Engineer: The target is a DUF4440 domain-containing protein: MVGRMDDLTELAWRGEEALLSPGVRGSETRLRELLAPDFSEIGQSGRRWDRAEVVAALVDDIEADAEVRISERGARVISLDTVLLTYRLQFGGRTSLRSSLWRRTGESVQCFFHQGTPAARDTSSSDRISGNTLEP

The starting design is a 71-residue minibinder: MTAREEIMRLAEELMARAKSERLREKLRKIYDAAANPGSTREDILDLLAEMDPSPPPGAGYLLFSYIEEVQ

Structure prediction before any mutation:
Amino acid sequence: MVGRMDDLTELAWRGEEALLSPGVRGSETRLRELLAPDFSEIGQSGRRWDRAEVVAALVDDIEADAEVRISERGARVISLDTVLLTYRLQFGGRTSLRSSLWRRTGESVQCFFHQGTPAARDTSSSDRISGNTLEP
Amino acid sequence: MTAREEIMRLAEELMARAKSERLREKLRKIYDAAANPGSTREDILDLLAEMDPSPPPGAGYLLFSYIEEVQ
């Protein structure tokens, strides 16, 4: 009847986009709705974060006032209840490649893993890779 | 401008935007460490590790862009 696999991926993208939105970042309640109890992530430093640690850090953080842009979206359904999302994130003149795992829980989905990696190559790559900035 | 100078400049800008004293103090420690020639990249990285969650970008995401070039 209902296409659960298509539904799963669509729910996961909506959850990912919600996690990137300013309103959700500032809300502990909304973050706990989107992050699984067993959520973990690996930060750029290699530090592991659990759900409680991430929520505390995010609600205390600055509000992003730069536009967040998502491109190069990929999704791979791993099982009946789990999808891997991959994408390129642009924010504040910086680019990173992101991976997250989302798991259906009841009628919704929750993220249980996230990791981002700075874009390969030069750390200030906007000066060297941007066609309009560095190319004639 | 050196990576340390970039970190100092950005940390100062972010301190002006911080809404909590807790975040402002983390940023101040990073500023001070970057300004101190006796602080190593590892010392600065340890401080940044306290601000390094994903997925949404925040102060740590912006500051991390310079860490690999710290001398």

How does it sit?

Analyst: All structures and binding outcomes here are computed predictions, not measurements. The binder's proline-rich loop, residues 52 to 57, lies across target Trp49, Leu19, Arg25 and Phe91. Helix 4 meets target Gln44, Phe91 and Arg94, helices 1 and 2 lie near target Ile62, and helix 3 reaches target Arg47.

Engineer: Changes always refer to the binder, and the partners they touch to the target. What about Arg17Tyr/Ala49Tyr/Leu62Met? Arg17 touches Ile62, Glu63 and Asp65, Ala49 grazes Ser45, and Leu62 meets Phe91.

Analyst: This candidate is predicted to destabilize the complex. Tyr17 keeps only Ile62, Tyr49 rests on Ser45, and Met62 adds Ala64. Binder Leu45 loses Ser45, perhaps crowded out by Tyr49.

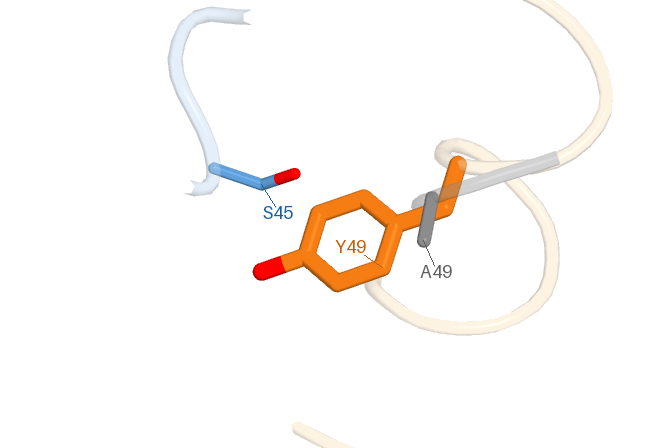
Ala49Tyr beside target Ser45, with the old side chain gray, the new one orange and the target blue. In every panel, a dashed line is a polar contact in that particular model; the text counts only contacts that most of the models share.

Engineer: And Ser54Gly/Tyr61Phe? Ser54 hydrogen-bonds to Glu41 and Arg98, while Tyr61, in helix 4, lies against Phe91 and bonds to Arg94's backbone.

Analyst: The pair is predicted to stabilize the complex and becomes the reference, the design that further changes build on. Gly54 keeps the backbone bond to Glu41, and Phe61 nestles among Leu89, Phe91, Arg94 and Ser96. A plain ring may suit this partly nonpolar pocket, though neither change is isolated.

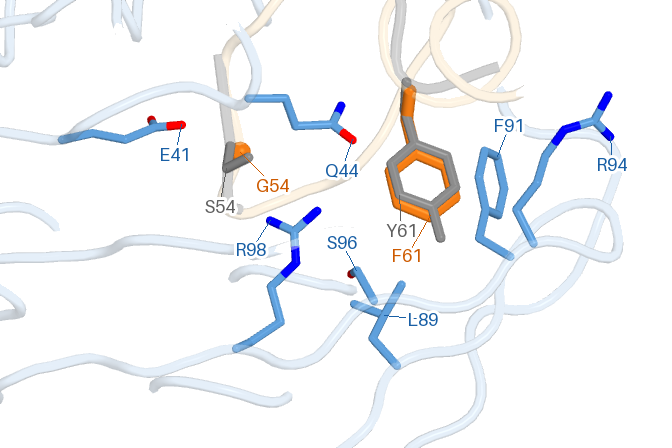
Ser54Gly/Tyr61Phe with target Glu41, Leu89, Phe91 and Arg94.

Engineer: What of Arg17Lys/Gly54Ser/Phe61Asp, replacing that ring, that glycine and the arginine paired with Asp65?

Analyst: Destabilization is predicted. Lys17 loses the salt bridge, Ser54 regains Arg98, and Asp61 pairs with Arg98 but leaves Leu89. The polar contacts probably cannot repay the lost ring packing.

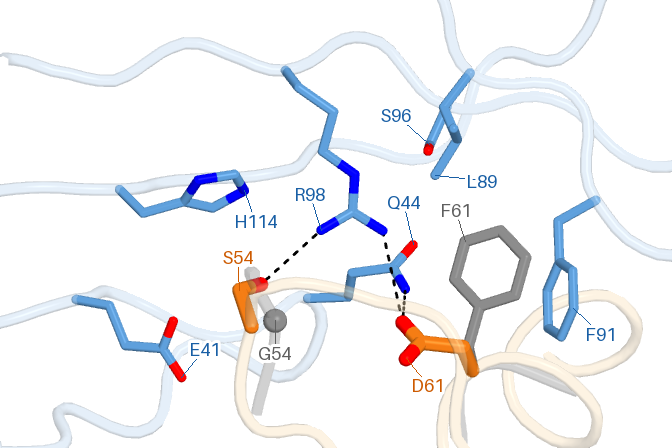
Gly54Ser/Phe61Asp with target Glu41, Phe91 and Arg98.

Engineer: How about Lys19Met/Pro56Met/Pro57Gln/Leu62Tyr? Lys19 bonds to the Val59 and Asp61 backbones, both prolines meet Arg25, and Pro57 and Leu62 touch Phe91.

Analyst: These are predicted to destabilize the complex greatly, leaving no reliable placement. Losing Pro57's compact, rigid ring may contribute.

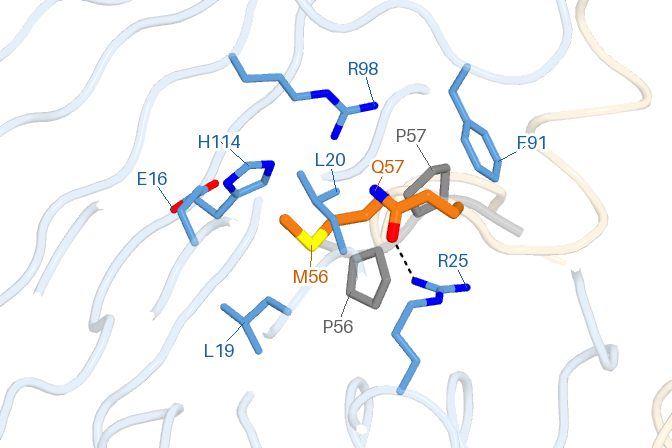
Pro56Met/Pro57Gln with target Leu20, Arg25 and Phe91.

Engineer: And Arg17Pro/Ala49Val/Phe61His, at the positions facing Asp65, Ser45 and the Leu89 pocket?

Analyst: Strong destabilization is expected. Val49 touches Ser45 and Arg47, but Pro17 loses hold of the target, and His61 leaves Leu89 while bonding to Arg98. Proline may disrupt helix 1, and histidine may be too polar for the pocket.

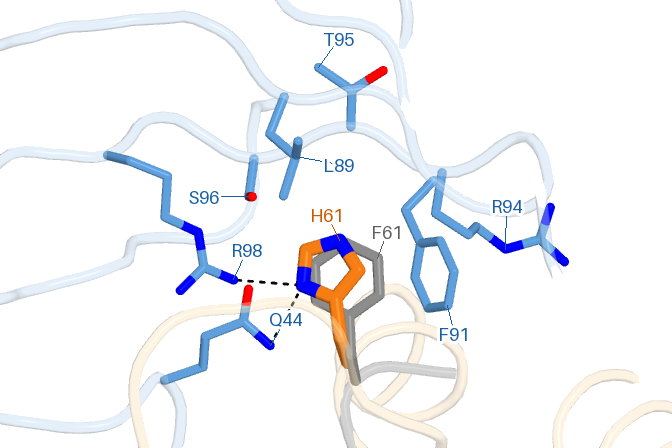
Phe61His with target Leu89, Phe91 and Arg98.

Engineer: What about Leu23Arg/Pro56Asp/Gly58Pro/Phe61Tyr? Leu23 touches Asp61, Pro56 meets Arg25 and Leu58, Gly58 skims Ile62, and Phe61 occupies its pocket.

Analyst: The complex is predicted to be much less stable, and the binder's position becomes uncertain. Proline at 58 may forbid a loop shape that glycine allows.

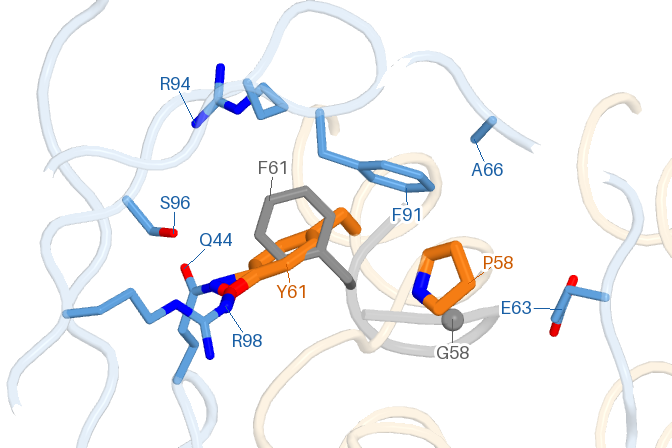
Gly58Pro/Phe61Tyr with target Glu63, Phe91 and Arg94.

Engineer: And Leu10Glu/Ser65Pro? Leu10, in helix 1, has no lasting partner, while Ser65 hydrogen-bonds to Arg94.

Analyst: The prediction is a large destabilization. Glu10 finds no steady partner, and Pro65 touches Arg94 without the bond. Lacking both a hydroxyl and a backbone NH, proline plausibly costs that bond and distorts helix 4.

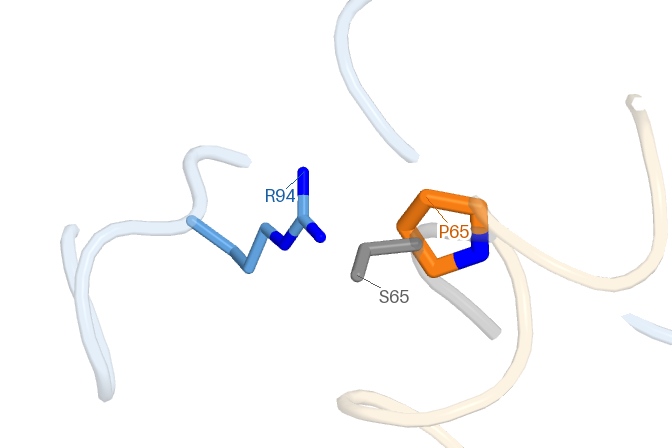
Ser65Pro beside target Arg94.

Engineer: What does Phe64Ile/Ser65Pro do? Phe64 rests on Gln44 and Ser45, next to the serine that holds Arg94.

Analyst: It is predicted to destabilize the complex severely, with no dependable arrangement. Pro65, shared with the previous candidate, is the likelier cause.

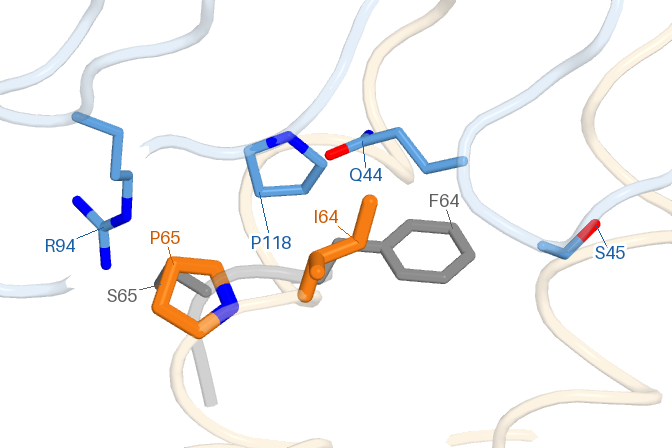
Phe64Ile/Ser65Pro laid onto the earlier design's pose, with target Gln44, Ser45 and Arg94.

Engineer: Consider Pro53Ala/Pro56Leu/Pro57Ser/Ser65His. Pro53 touches Trp49, Val54, Ala57 and Leu58; Pro56 meets Arg25; Pro57 covers Val68, Leu89 and Phe91; Ser65 holds Arg94.

Analyst: A less stable complex is predicted. Leu56 reaches Leu19 and Leu20, and His65 still bonds to Arg94, but Ala53 keeps only Trp49 and Ser57 merely brushes Asp61. The lost nonpolar packing at 53 and 57 probably outweighs the gains.

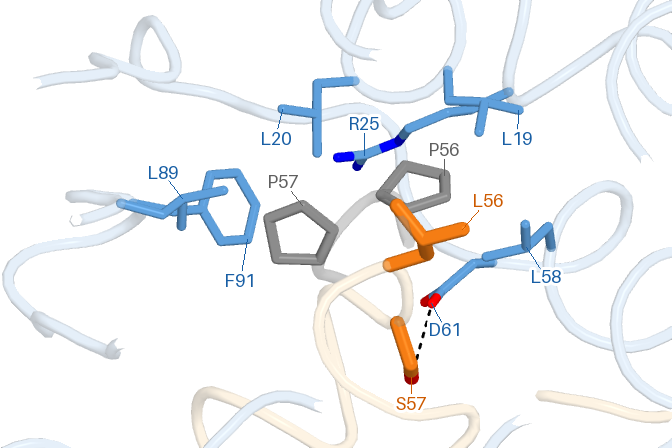
Pro56Leu/Pro57Ser with target Leu19, Leu20, Asp61 and Phe91.

Engineer: And Ser20Arg/Leu23Val/Asp52Tyr/Pro55Ile? Ser20 bonds to Asp60, Leu23 touches Asp61, Asp52 bonds to Gln44 and Ser45, and Pro55 meets Leu19 and His114.

Analyst: Together they are predicted to destabilize the complex sharply. Arg20 forms a salt bridge with Asp60, Val23 touches Asp60 and Ile62, Tyr52 moves to Asp61, and Ile55 reaches Phe39. The bulkier loop may sit less comfortably despite these new contacts.

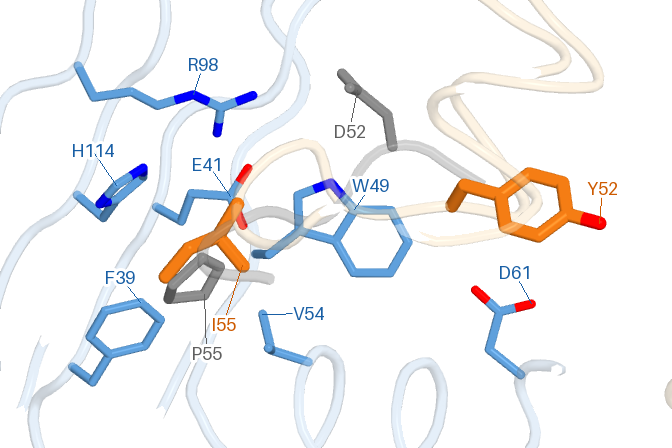
Asp52Tyr/Pro55Ile with target Phe39, Asp61 and His114.

Engineer: What about Asp52Leu/Pro56Arg/Leu62Trp? The old residues contact Gln44, Arg25 and Phe91, respectively.

Analyst: This set is expected to destabilize the complex. Arg56 bonds to the Leu20 and Ala64 backbones, but Leu52 only grazes Trp49, and Trp62 shifts to Ala64. Binder Pro57 and Phe61 lose Leu89, suggesting disturbed packing around the pocket.

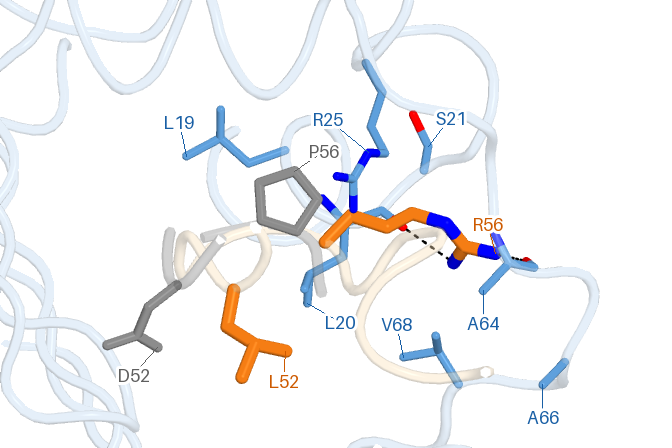
Asp52Leu/Pro56Arg with target Leu20, Arg25 and Ala64.

Engineer: And Leu10Val/Phe64Ser, changing the partnerless leucine and the ring on Gln44 and Ser45?

Analyst: Predicted stability falls. Val10 stays unengaged, and Ser64 scarcely reaches Gln44. Serine is probably too small to cover that target loop.

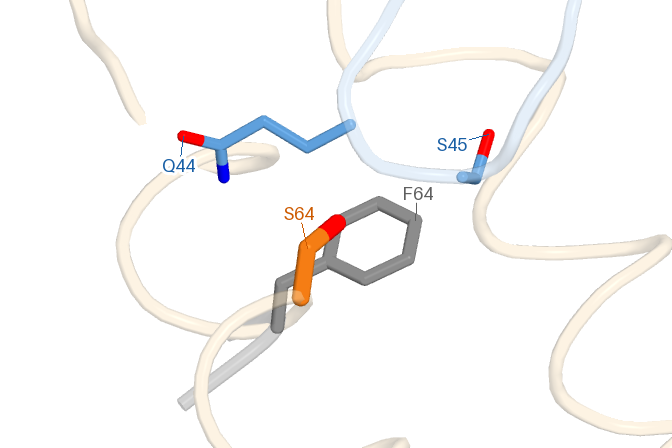
Phe64Ser with target Gln44 and Ser45.

Engineer: How does Ala49Val/Gly60Asn/Ser65Asn/Glu69Met fare? Ala49 grazes Ser45, Gly60 grazes Gln44, Ser65 holds Arg94, and Glu69 pairs with Arg121.

Analyst: It is predicted to destabilize the complex greatly. Val49 remains peripheral, Asn60 bonds to Asp61, Asn65 bonds to Gly92's backbone instead of Arg94, and Met69 loses the salt bridge. Helix 4's looser hold on these arginines may matter.

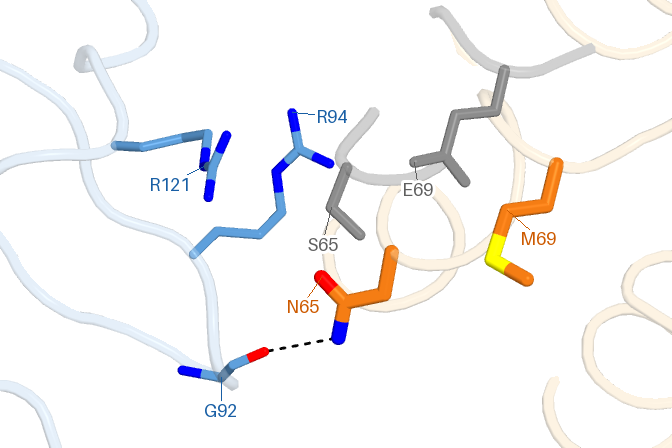
Ser65Asn/Glu69Met with target Gly92, Arg94 and Arg121.

Engineer: And Arg17Asp/Ala49Thr/Ala59Leu? Arg17 pairs with Asp65, Ala49 skims Ser45, and Ala59 touches Ile62 while its backbone bonds to Asp61.

Analyst: Severe destabilization is predicted, without a trustworthy pose. Asp17 could repel this acidic stretch of the target, or Leu59 could crowd the start of helix 4.

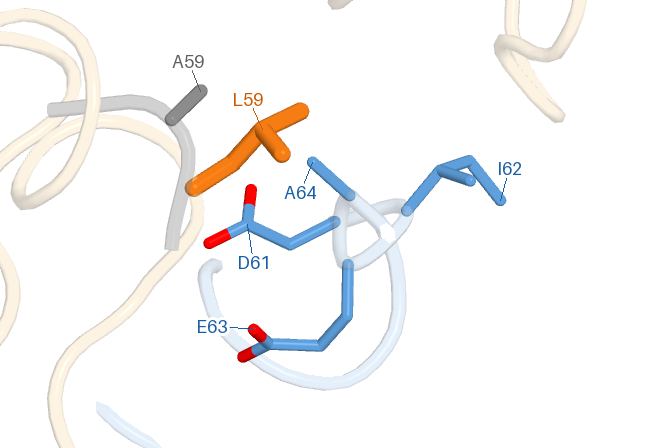
Ala59Leu with target Asp61, Ile62 and Glu63.

Engineer: What of Leu10Trp/Leu23Tyr? Leu10 has no steady contact, and Leu23, in helix 2, touches Asp61.

Analyst: The pair is predicted to destabilize the complex strongly. Trp10 brushes Gly92, and Tyr23 spreads over Asp60, Asp61 and Ile62. Binder Ser20, Phe61 and Tyr66 lose contacts, so the large rings may displace other parts of the interface.

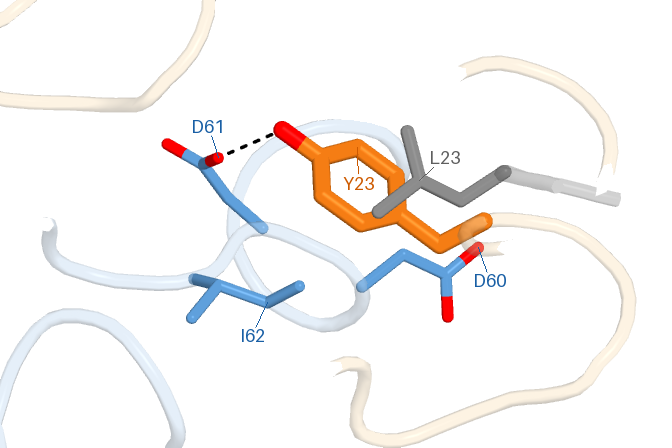
Leu23Tyr with target Asp60, Asp61 and Ile62.

Engineer: And Leu10Glu/Arg17Leu/Phe64Ile? Leu10 is unengaged, Arg17 meets Ile62, Glu63 and Asp65, and Phe64 covers Gln44 and Ser45.

Analyst: This candidate is predicted to stabilize the complex and becomes the reference. Glu10 now forms a salt bridge with Arg94, Leu17 keeps Ile62, and Ile64 preserves the packing. The new charge pair may help, and the old one with Asp65 appears dispensable. Glu10 and Ile64 each accompany Pro65 in earlier candidates, which further implicates that proline.

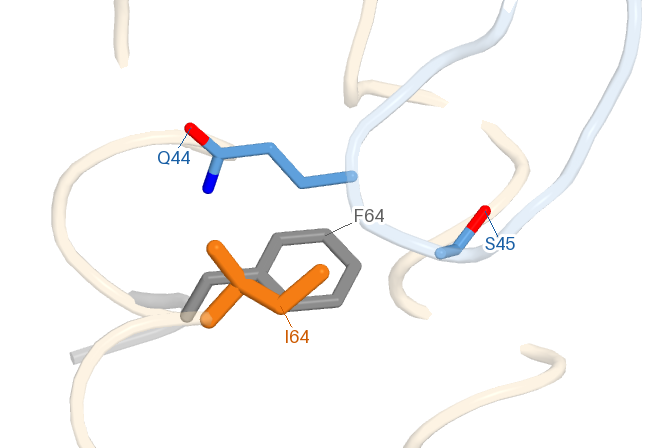
Phe64Ile with target Gln44 and Ser45.

Engineer: What about Met51Leu/Pro56Arg/Phe61Tyr? Met51 grazes Trp49, Pro56 touches Leu19, Arg25 and Leu58, and Phe61 sits against Leu89 and Phe91.

Analyst: Predicted stability is essentially unchanged, so the reference stays. Leu51 still grazes Trp49, Arg56 bonds to Leu20's backbone but approaches the positive Arg25, and Tyr61 adds hydrogen bonds around Ser96. Gains and costs may cancel.

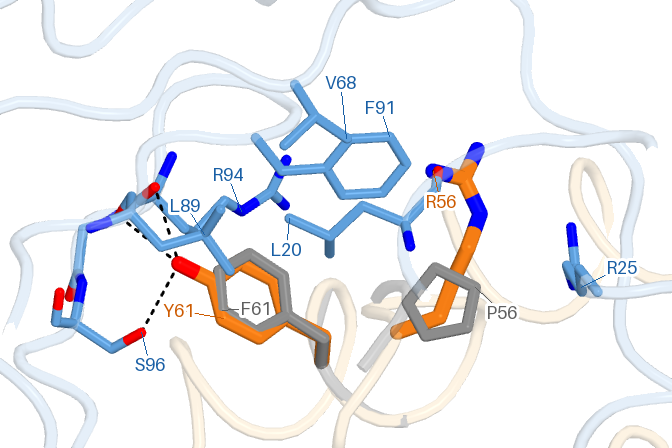
Pro56Arg/Phe61Tyr with target Leu20, Arg25, Phe91 and Ser96.

Engineer: And Leu23Met/Leu48Ile/Met51Val/Pro56Gly? Leu23 touches Asp61 and Pro56 lies against Arg25. In helix 3, Leu48 has no regular partner and Met51 skims Trp49.

Analyst: Stabilization is predicted, and these changes enter the reference. Met23 spans Asp60 and Asp61, Ile48 and Val51 make no steady contact, and Gly56 touches only lightly. Binder Pro55 gains a backbone bond to Arg25, while binder Asp52 loses its bonds to the Gln44 and Ser45 backbones. Glycine may let the loop resettle, but the contacts do not clearly explain the gain.

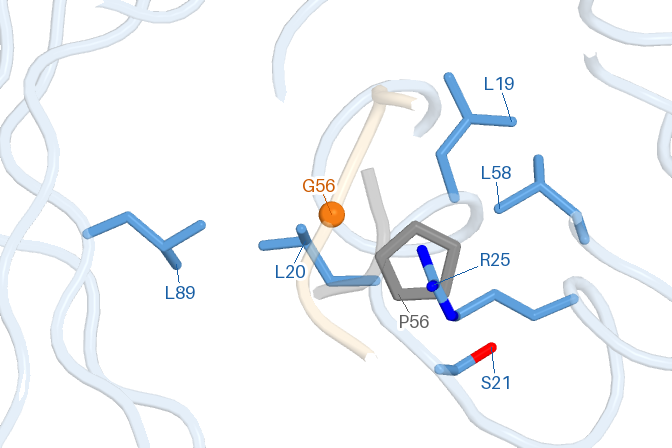
Pro56Gly with target Leu20, Arg25 and Leu89.

Engineer: How about Leu14Met/Pro53Phe/Pro55His/Phe61Gln? Leu14 touches Ile62, Pro53 meets Trp49, Pro55 meets Leu19 and Arg25, and Phe61 fills its pocket.

Analyst: These are predicted to destabilize the complex. Met14 keeps Ile62, Phe53 adds Asp61, and His55 bonds to His114 but loses Arg25. Gln61 bonds to Gln44, Ser96 and Arg98 while leaving Leu89, again suggesting that polar bonds substitute poorly for the ring.

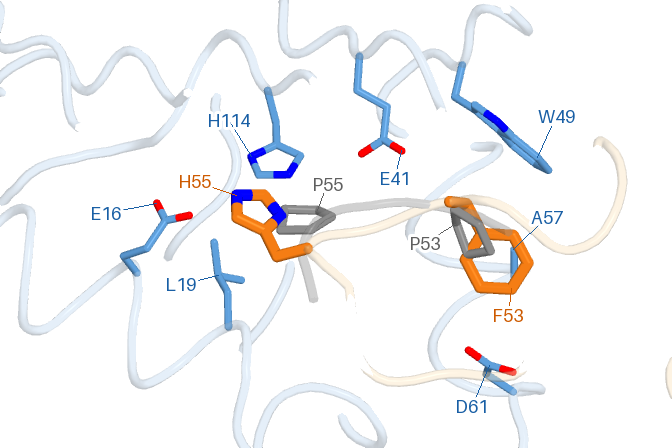
Pro53Phe/Pro55His with target Leu19, Trp49 and His114.

Engineer: Which design is best overall?

Analyst: The one carrying Leu10Glu/Arg17Leu/Leu23Met/Leu48Ile/Met51Val/Ser54Gly/Pro56Gly/Tyr61Phe/Phe64Ile. Its interface is confidently modelled, and its complex is predicted to be far more stable than the starting one. Its sequence is: MTAREEIMREAEELMALAKSERMREKLRKIYDAAANPGSTREDILDLIAEVDPGPGPGAGFLLISYIEEVQ

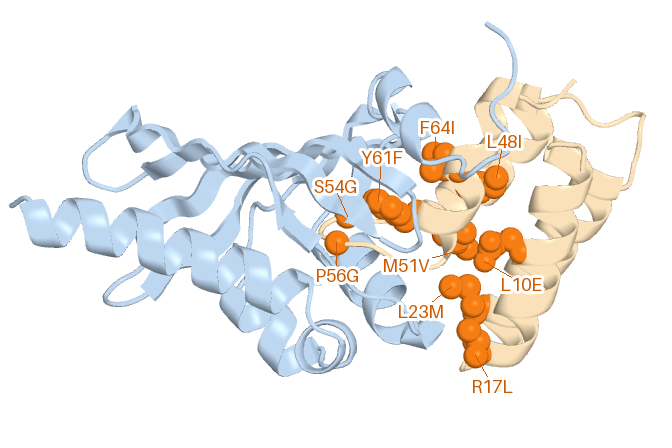
The final complex, with the target pale blue, the binder pale orange and side chains that differ from the start as orange spheres.

Engineer: What does this target want from a binder?

Analyst: The predictions favor a loop with Pro53 against target Trp49, Pro55 against Leu19 and His114, and Pro57 against Phe91. Glycine fits between them, and the loop's backbone bonds to target Glu41 and Arg25. On helix 4, they favor phenylalanine at 61, with tyrosine apparently tolerated, a small residue at 59, leucine at 62 and a sizeable nonpolar side chain at 64. Target Arg94 is met by binder Glu10, Ser65 and Tyr66. Binder Leu14 and Leu17 cover target Ile62, while binder Ser20, Arg22 and Met23 engage target Asp60.

They disfavor proline at helical positions 17 and 65, aspartate, histidine or glutamine at 61, polar replacements for Pro57, and large rings at 10 and 23. Because the changes come in groups, each preference is an inference. New hydrogen bonds seldom appear to compensate for lost packing around target Leu89 and Phe91.